# Antibody Fv variants against acyl carrier protein

The target was acyl carrier protein from the Terrabacteria group.

Target sequence: MNNLDKIKNIVAENLGCSVEELDENTNLIEDLKADSLDIVELTMAIEEEFGISIKDEDIEKINTIGNILEYVEK

Starting Fv, numbered sequentially along each chain: VH: EVQLVQSGAEVKKPGSSVKVSCKASGGSFRYSVISWVRQAPGQGLEWMGGILIVLGIINYAQKFQGRVTITADESTSTAYMELSSLRSEDTAVYYCARLVLGPDSYPSWGQGTLVTVSS VL: NFMLTQPHSVSESPGKTVTISCTRSSGSISPKSLYWYQQRPGSAPTTVIYRNNRLRSGVPDRFSGSIDSSSNSASLTISGLKTEDEADYYCQSYDGNRLDFVFGGGTKLTVL

The predicted pose of the binder on its target:
Amino acid sequence: MNNLDKIKNIVAENLGCSVEELDENTNLIEDLKADSLDIVELTMAIEEEFGISIKDEDIEKINTIGNILEYVEK
Amino acid sequence: EVQLVQSGAEVKKPGSSVKVSCKASGGSFRYSVISWVRQAPGQGLEWMGGILIVLGIINYAQKFQGRVTITADESTSTAYMELSSLRSEDTAVYYCARLVLGPDSYPSWGQGTLVTVSS
Amino acid sequence: NFMLTQPHSVSESPGKTVTISCTRSSGSISPKSLYWYQQRPGSAPTTVIYRNNRLRSGVPDRFSGSIDSSSNSASLTISGLKTEDEADYYCQSYDGNRLDFVFGGGTKLTVL
Repeated sequence: MNNLDKIKNIVAENLGCSVEELDENTNLIEDLKADSLDIVELTMAIEEEFGISIKDEDIEKINTIGNILEYVEK
Repeated sequence: EVQLVQSGAEVKKPGSSVKVSCKASGGSFRYSVISWVRQAPGQGLEWMGGILIVLGIINYAQKFQGRVTITADESTSTAYMELSSLRSEDTAVYYCARLVLGPDSYPSWGQGTLVTVSS
Repeated sequence: NFMLTQPHSVSESPGKTVTISCTRSSGSISPKSLYWYQQRPGSAPTTVIYRNNRLRSGVPDRFSGSIDSSSNSASLTISGLKTEDEADYYCQSYDGNRLDFVFGGGTKLTVL
């Protein structure tokens, strides 16, 4: 399973939406109606899956699934 | 297991302030929401406000806006709620509740702090 | 904003089943948003059901939670009632985000 697919699965599970409706351009707030707690929970799940640490100030920069992918692949 | 220990009971005069503490142990304090809920004698649960620790985001119930201040100290894993301009109808048990964010989490509750406001 | 409405009291005999309702006045009950708390006299609330239908570890499996979208309501169901189940029960959800709690008015369960 590639990184994009892993991220889409995490987003779908945490936000209660269908994986099939997700792509890199999906906006977490505007398209999926995520709130700040949702974003923090997604951050925690991403950190666990990929074994990374996301800085507090970078959490606020996460807007799209593509933003997450870019962060994970740095 | 997540545990919350609150400060002891207080007796206050009308017009004064009270500050209740809530010390958390277990789980991530940084990735927690701390909520403050009160219960007047014989009445139901009433939400006062809450804080998302990691981002410092604080929401207050409209009823308490301007009288309540919620703060937290990560170095001591302690949250605080201060209620000012106390009146007799503020007599209640004040609870903190903590949700450690994550896929399989639920609120844990402190033991409660009785605040009695009397002349 | 919205209200959660619960019956003021319910009663039932030991061994029977009781259902406590929680009706949301506006907006749909979203996935994973509905919680149930048990409060015995003189004690702090404890979580029984979280995220609509998940049972907190250590709570007997005779407790269950469900959602009915057609009536926009949640239910706490307790089968095989025991005298120790006598308590106040509160439903809770969120208004907008998961910081803003909304509580139901509470239901006193009497086991006779």

All structures and effects on binding described here were computed, not measured.

## Trial 1: heavy Y31K + light N97R

Heavy Y31K + light N97R was predicted to be beneficial. In CDR-H1, lysine kept the tyrosine's packing against target V40 and M44 and turned its hydrogen bond to target E47 into a salt bridge. Light 97, in CDR-L3, only grazed target D35 either way.

Elsewhere, light K32, R51 and Y94 engaged target D38, E41 and L37, respectively, while heavy L52 lost target L37 and light R98 lost target L37 and D38. Added positive charge plausibly suited this acidic surface, though neither replacement was isolated. The variant became the parent.

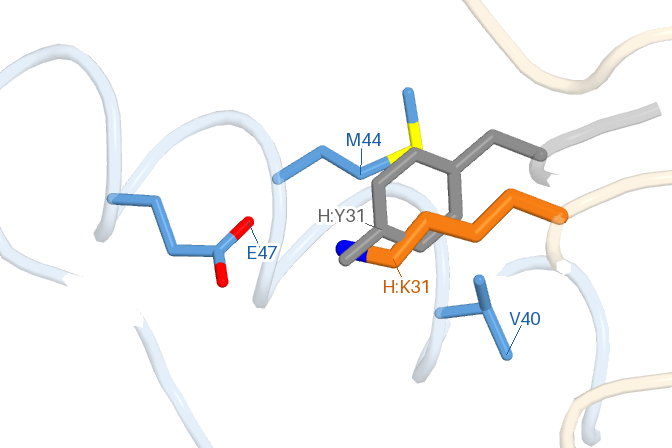
Heavy Y31K, with the old side chain gray, the new one orange, and target V40, M44 and E47 blue. In every panel, a dashed line is a polar contact in that particular model; only those that persist from model to model count as bonds in the text.

## Trial 2: heavy L55N + light G96K

The predicted effect of heavy L55N + light G96K was strongly negative. Heavy L55 in CDR-H2 had rested against target V40, I59 and E60, and light G96 in CDR-L3 had skimmed target D35 and S36. The variant could not be placed reliably, so lost hydrophobic packing and crowding by lysine are only possible explanations.

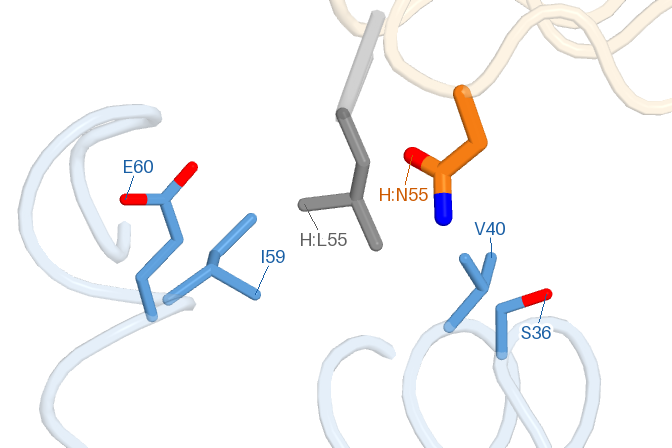
Heavy L55N with target S36, V40, I59 and E60.

## Trial 3: heavy L52Y + heavy L101Y

Heavy L52Y + heavy L101Y was expected to reduce affinity sharply. Heavy L52 in CDR-H2 had touched target S36, while heavy L101 in CDR-H3 lay across target L37, V40 and E41. No convincing binding mode emerged, perhaps because the rings needed more room than the leucines.

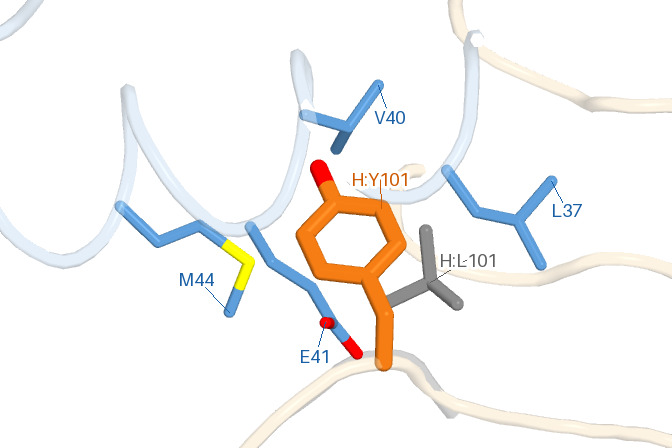
Heavy L101Y laid onto the parent's pose, with target L37, V40, E41 and M44.

## Trial 4: heavy V33G + heavy I57S

Heavy V33G + heavy I57S was predicted to be harmful. Glycine removed the CDR-H1 valine's contact with target L37. In CDR-H2, serine hydrogen-bonded to target D56, whereas isoleucine had brushed target S36. The Fv shifted, and heavy K31, V54 and L55 lost target V40, D56 and I59, respectively. The new bond apparently could not repay the lost packing.

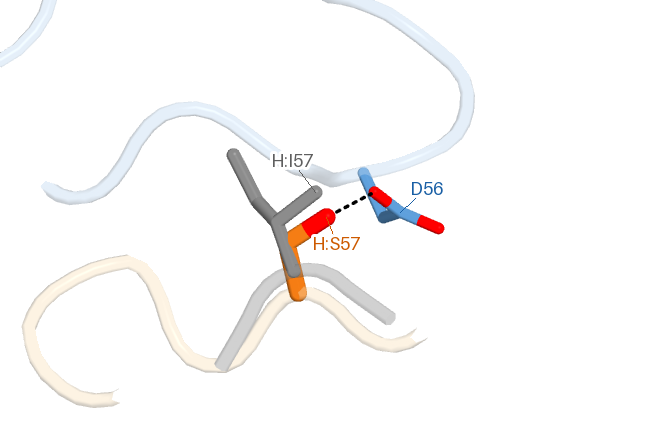
Heavy I57S near target D56, with the parent laid onto the new pose.

## Trial 5: heavy R30N + heavy V54G

For heavy R30N + heavy V54G, the predicted effect was markedly negative. Heavy R30 in CDR-H1 had formed a salt bridge with target D56, and heavy V54 in CDR-H2 had packed against target V40 and D56. Both smaller residues only grazed the area around target M44, in a shifted pose that also broke the bridge from heavy K31 to target E47. Lost charge and lost bulk may both have mattered.

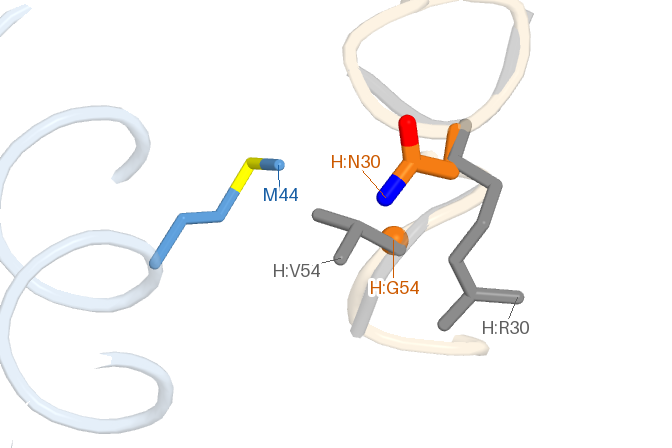
Heavy R30N + heavy V54G near target M44, with the parent laid onto the new pose.

## Trial 6: heavy I57M + light D100L

Heavy I57M + light D100L was expected to enhance affinity. The longer, flexible methionine settled against target S36, which isoleucine had scarcely reached, and light K32 gained a salt bridge to target E41. Light 100 in CDR-L3 made no lasting contact in either form, although removing a carboxylate may have eased repulsion from the acidic target. Both replacements were carried forward.

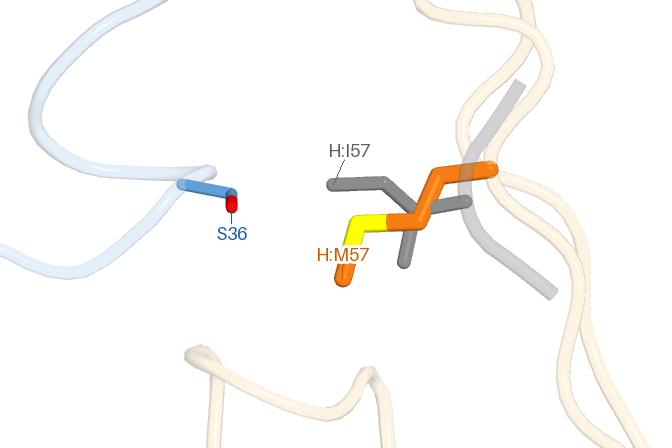
Heavy I57M beside target S36.

## Trial 7: heavy K31I + heavy V33F

Heavy K31I + heavy V33F was predicted to be highly deleterious. Heavy 31 traded target V40, M44 and E47 for packing against target D56. Phenylalanine kept target L37 and added V40, but the Fv moved, pulling heavy L101 off target L37 and E41 and breaking the backbone hydrogen bond from heavy G102 to target E41. The larger ring may have displaced CDR-H3.

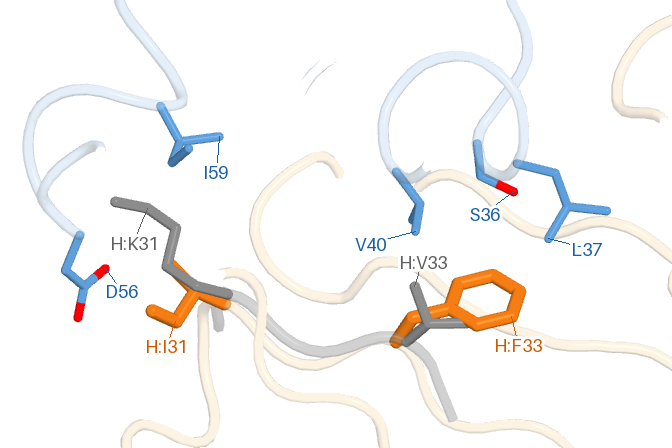
Heavy K31I + heavy V33F near target L37, V40 and D56, with the parent laid onto the new pose.

## Trial 8: heavy V54H + light G96S

Heavy V54H + light G96S was expected to reduce affinity greatly. The valine had sat against target V40 and D56, and the glycine lightly against target D35, S36 and L37. Both replacements added bulk and polarity close to the target, but the modelled complex was too uncertain to show a cause.

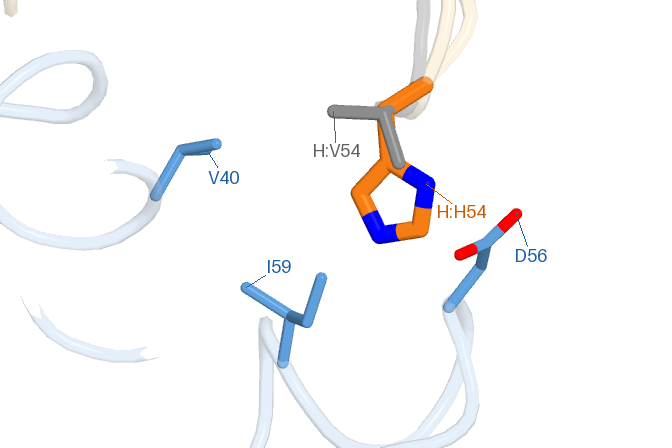
Heavy V54H laid onto the parent's pose, with target V40, D56 and I59.

## Trial 9: heavy L52P + heavy G102D

A strongly negative effect was predicted for heavy L52P + heavy G102D. Proline contacted target L37 instead of S36. In CDR-H3, aspartate lost glycine's backbone bond to target E41, plausibly through charge repulsion. Heavy K31 switched from target E47 to E48, while heavy R30 and V33 lost target D56 and L37.

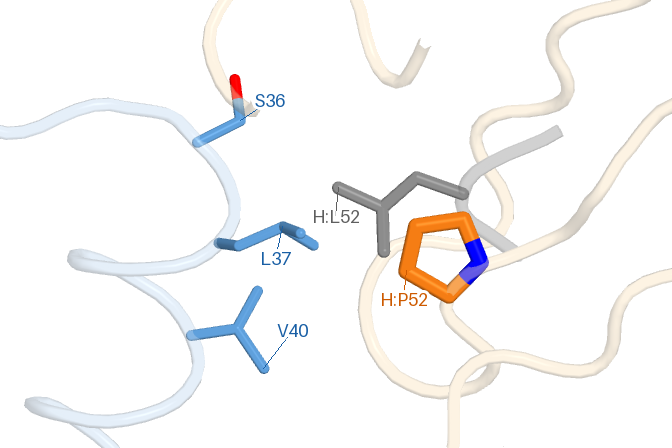
Heavy L52P with target S36, L37 and V40.

## Trial 10: heavy R30H + heavy L52Y

Heavy R30H + heavy L52Y was predicted to be very harmful. The original residues had bridged to target D56 and packed against target S36. Histidine, shorter and mostly neutral, is a poor substitute for arginine in a salt bridge. As with the earlier tyrosine at heavy 52, no trustworthy pose resulted, which casts suspicion on that ring too.

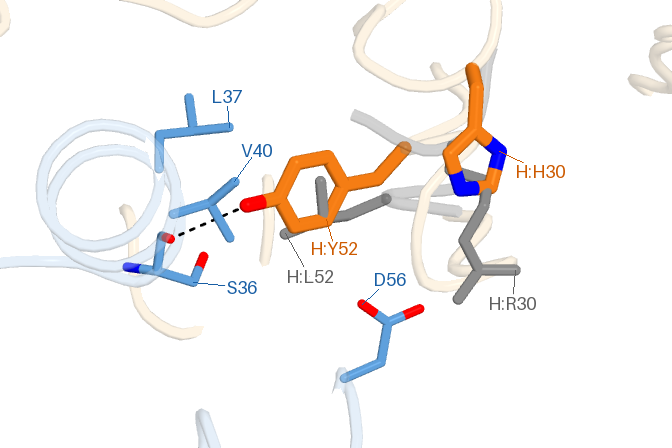
Heavy R30H + heavy L52Y with target S36, L37, V40 and D56.

## Trial 11: light N52D + light Y94H

Light N52D + light Y94H was predicted to be deleterious. Histidine in CDR-L3 still met target L37, though with a smaller, more polar ring. Light 52 in CDR-L2 had no stable contact before or after, but its new charge may have disfavored the acidic target. Light K32 also lost its bridge to target E41.

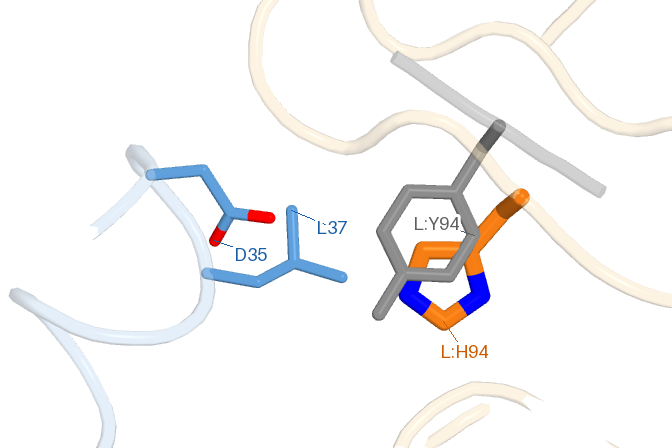
Light Y94H with target D35 and L37.

## Trial 12: heavy R30H + heavy L52V

Heavy R30H + heavy L52V was expected to reduce affinity substantially. Histidine held target D56 by packing and a hydrogen bond, probably a poor exchange for the salt bridge. Valine contacted target L37 rather than S36. Despite new contacts elsewhere, heavy V33 lost target L37 and heavy G102 lost target E41.

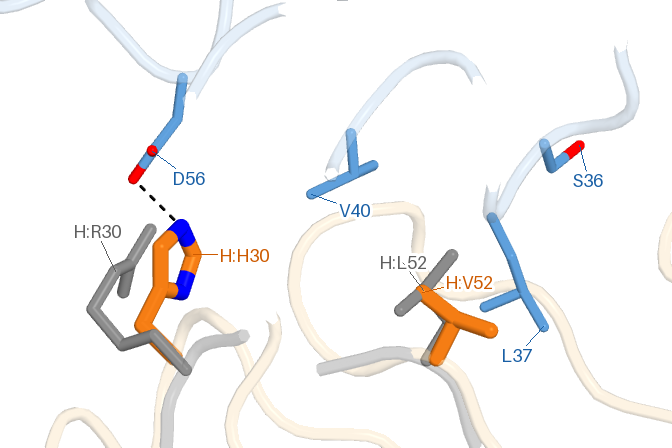
Heavy R30H + heavy L52V with target S36, L37, V40 and D56.

## Trial 13: heavy V54T + heavy L101I

The predicted effect of heavy V54T + heavy L101I was negative. Threonine kept target V40 but not D56, and isoleucine kept target V40 and E41 while exchanging L37 for M44. Heavy M57 and G102 lost target S36 and E41. Even at similar size, polarity or branching seemed to matter here.

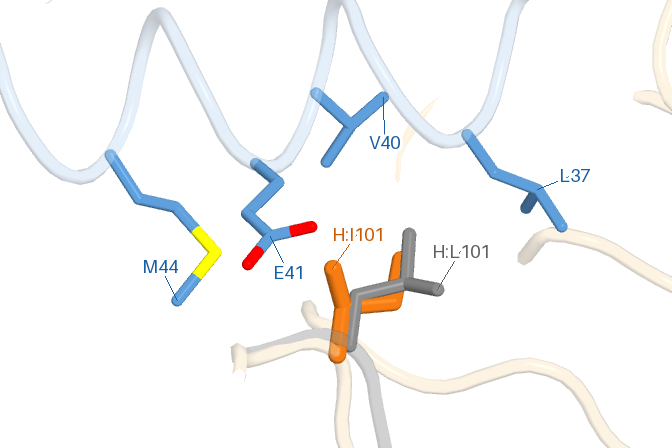
Heavy L101I with target L37, V40, E41 and M44.

## Trial 14: heavy K31Y + heavy S105G

Heavy K31Y + heavy S105G was predicted to be helpful. The restored tyrosine covered target V40 and M44, as lysine had, with a hydrogen bond to target E47 replacing the salt bridge. Charge at heavy 31 thus appeared dispensable. Heavy 105 in CDR-H3 had no persistent contact either way. Glycine may have eased the loop's conformation, but the contacts do not explain the gain. This variant became the parent.

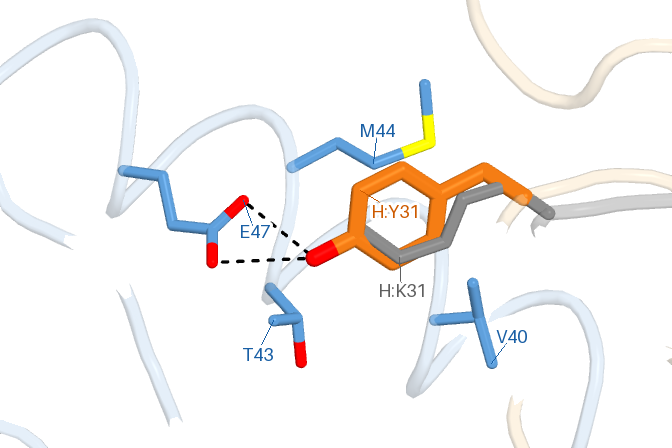
Heavy K31Y with target V40, T43, M44 and E47.

## Trial 15: heavy M57I + light R97P

Heavy M57I + light R97P was predicted to be severely deleterious. Isoleucine gave up most of methionine's contact with target S36. Proline sat more closely against target D35 than arginine had, but removed a positive charge and probably constrained CDR-L3. Heavy L52 took up contact with target L37, and heavy V33 lost it.

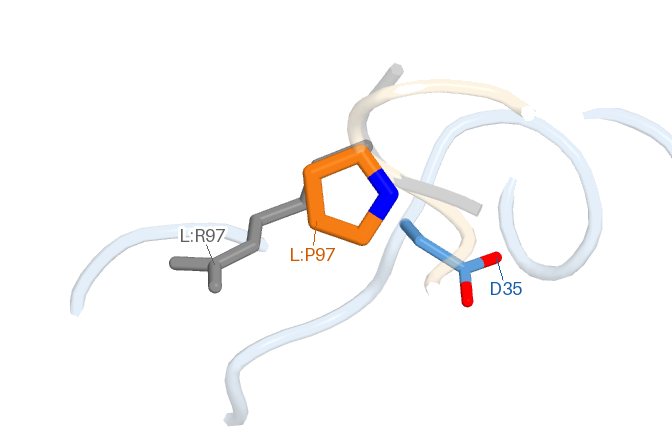
Light R97P beside target D35.

## Trial 16: light K32R + light G96N

Light K32R + light G96N was expected to reduce affinity steeply. In CDR-L1, arginine preserved lysine's bonds to target D38 and the backbone of target N14, but lost target E41. Asparagine grazed only target D35, where glycine had also brushed S36 and L37. Target L37 again passed from heavy V33 to heavy L52. With charge unchanged, poorer fit was the likelier cause.

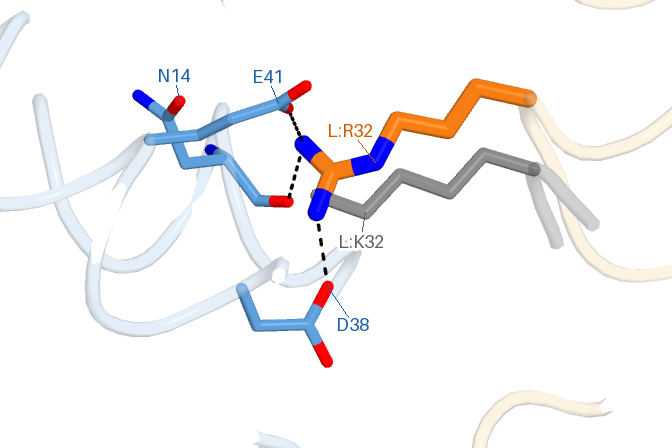
Light K32R with target N14, D38 and E41.

## The final design and what the target wants

The best design came from trial 14 and was predicted to bind far better than the start. It carried heavy I57M + heavy S105G + light N97R + light D100L, with heavy 31 back at tyrosine.

Final sequence: VH: EVQLVQSGAEVKKPGSSVKVSCKASGGSFRYSVISWVRQAPGQGLEWMGGILIVLGMINYAQKFQGRVTITADESTSTAYMELSSLRSEDTAVYYCARLVLGPDGYPSWGQGTLVTVSS VL: NFMLTQPHSVSESPGKTVTISCTRSSGSISPKSLYWYQQRPGSAPTTVIYRNNRLRSGVPDRFSGSIDSSSNSASLTISGLKTEDEADYYCQSYDGRRLLFVFGGGTKLTVL

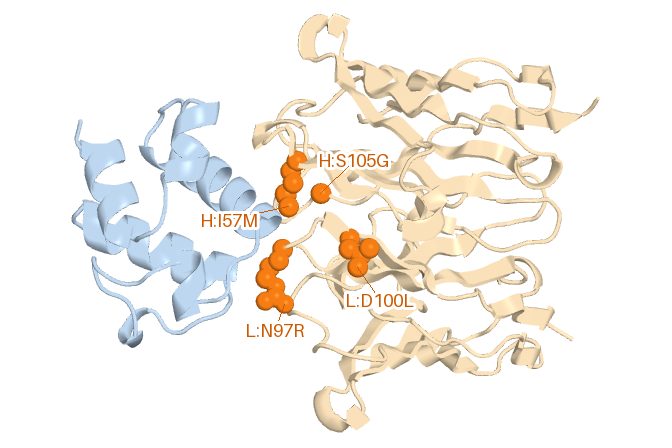
The final complex, with the target pale blue, the Fv pale orange and side chains that differ from the start as orange spheres.

The predictions favored hydrophobic cover for the helical patch of target L37, V40 and M44. This came from aliphatic side chains at heavy V33, V54, L55 and L101 and from the rings of heavy Y31 and light Y94, with heavy L52 and M57 against neighboring target S36. At heavy 31, either tyrosine or lysine could pack while reaching target E47.

Around that patch, they favored positive partners for the acids: heavy R30 for target D56, light K32 for target D38 and E41, and light R51 for target E41. Glycine suited heavy 102, whose backbone also bonded to target E41, and light 96, where room seemed limited.

They disfavored extra bulk at heavy 33, 52, 54 or 101, small or polar substitutes for the hydrophobic contacts, added acids, and proline at heavy 52 or light 97. Many poorer variants also separated heavy V33 from target L37. Because every trial paired its replacements, these preferences for single positions remain inferences.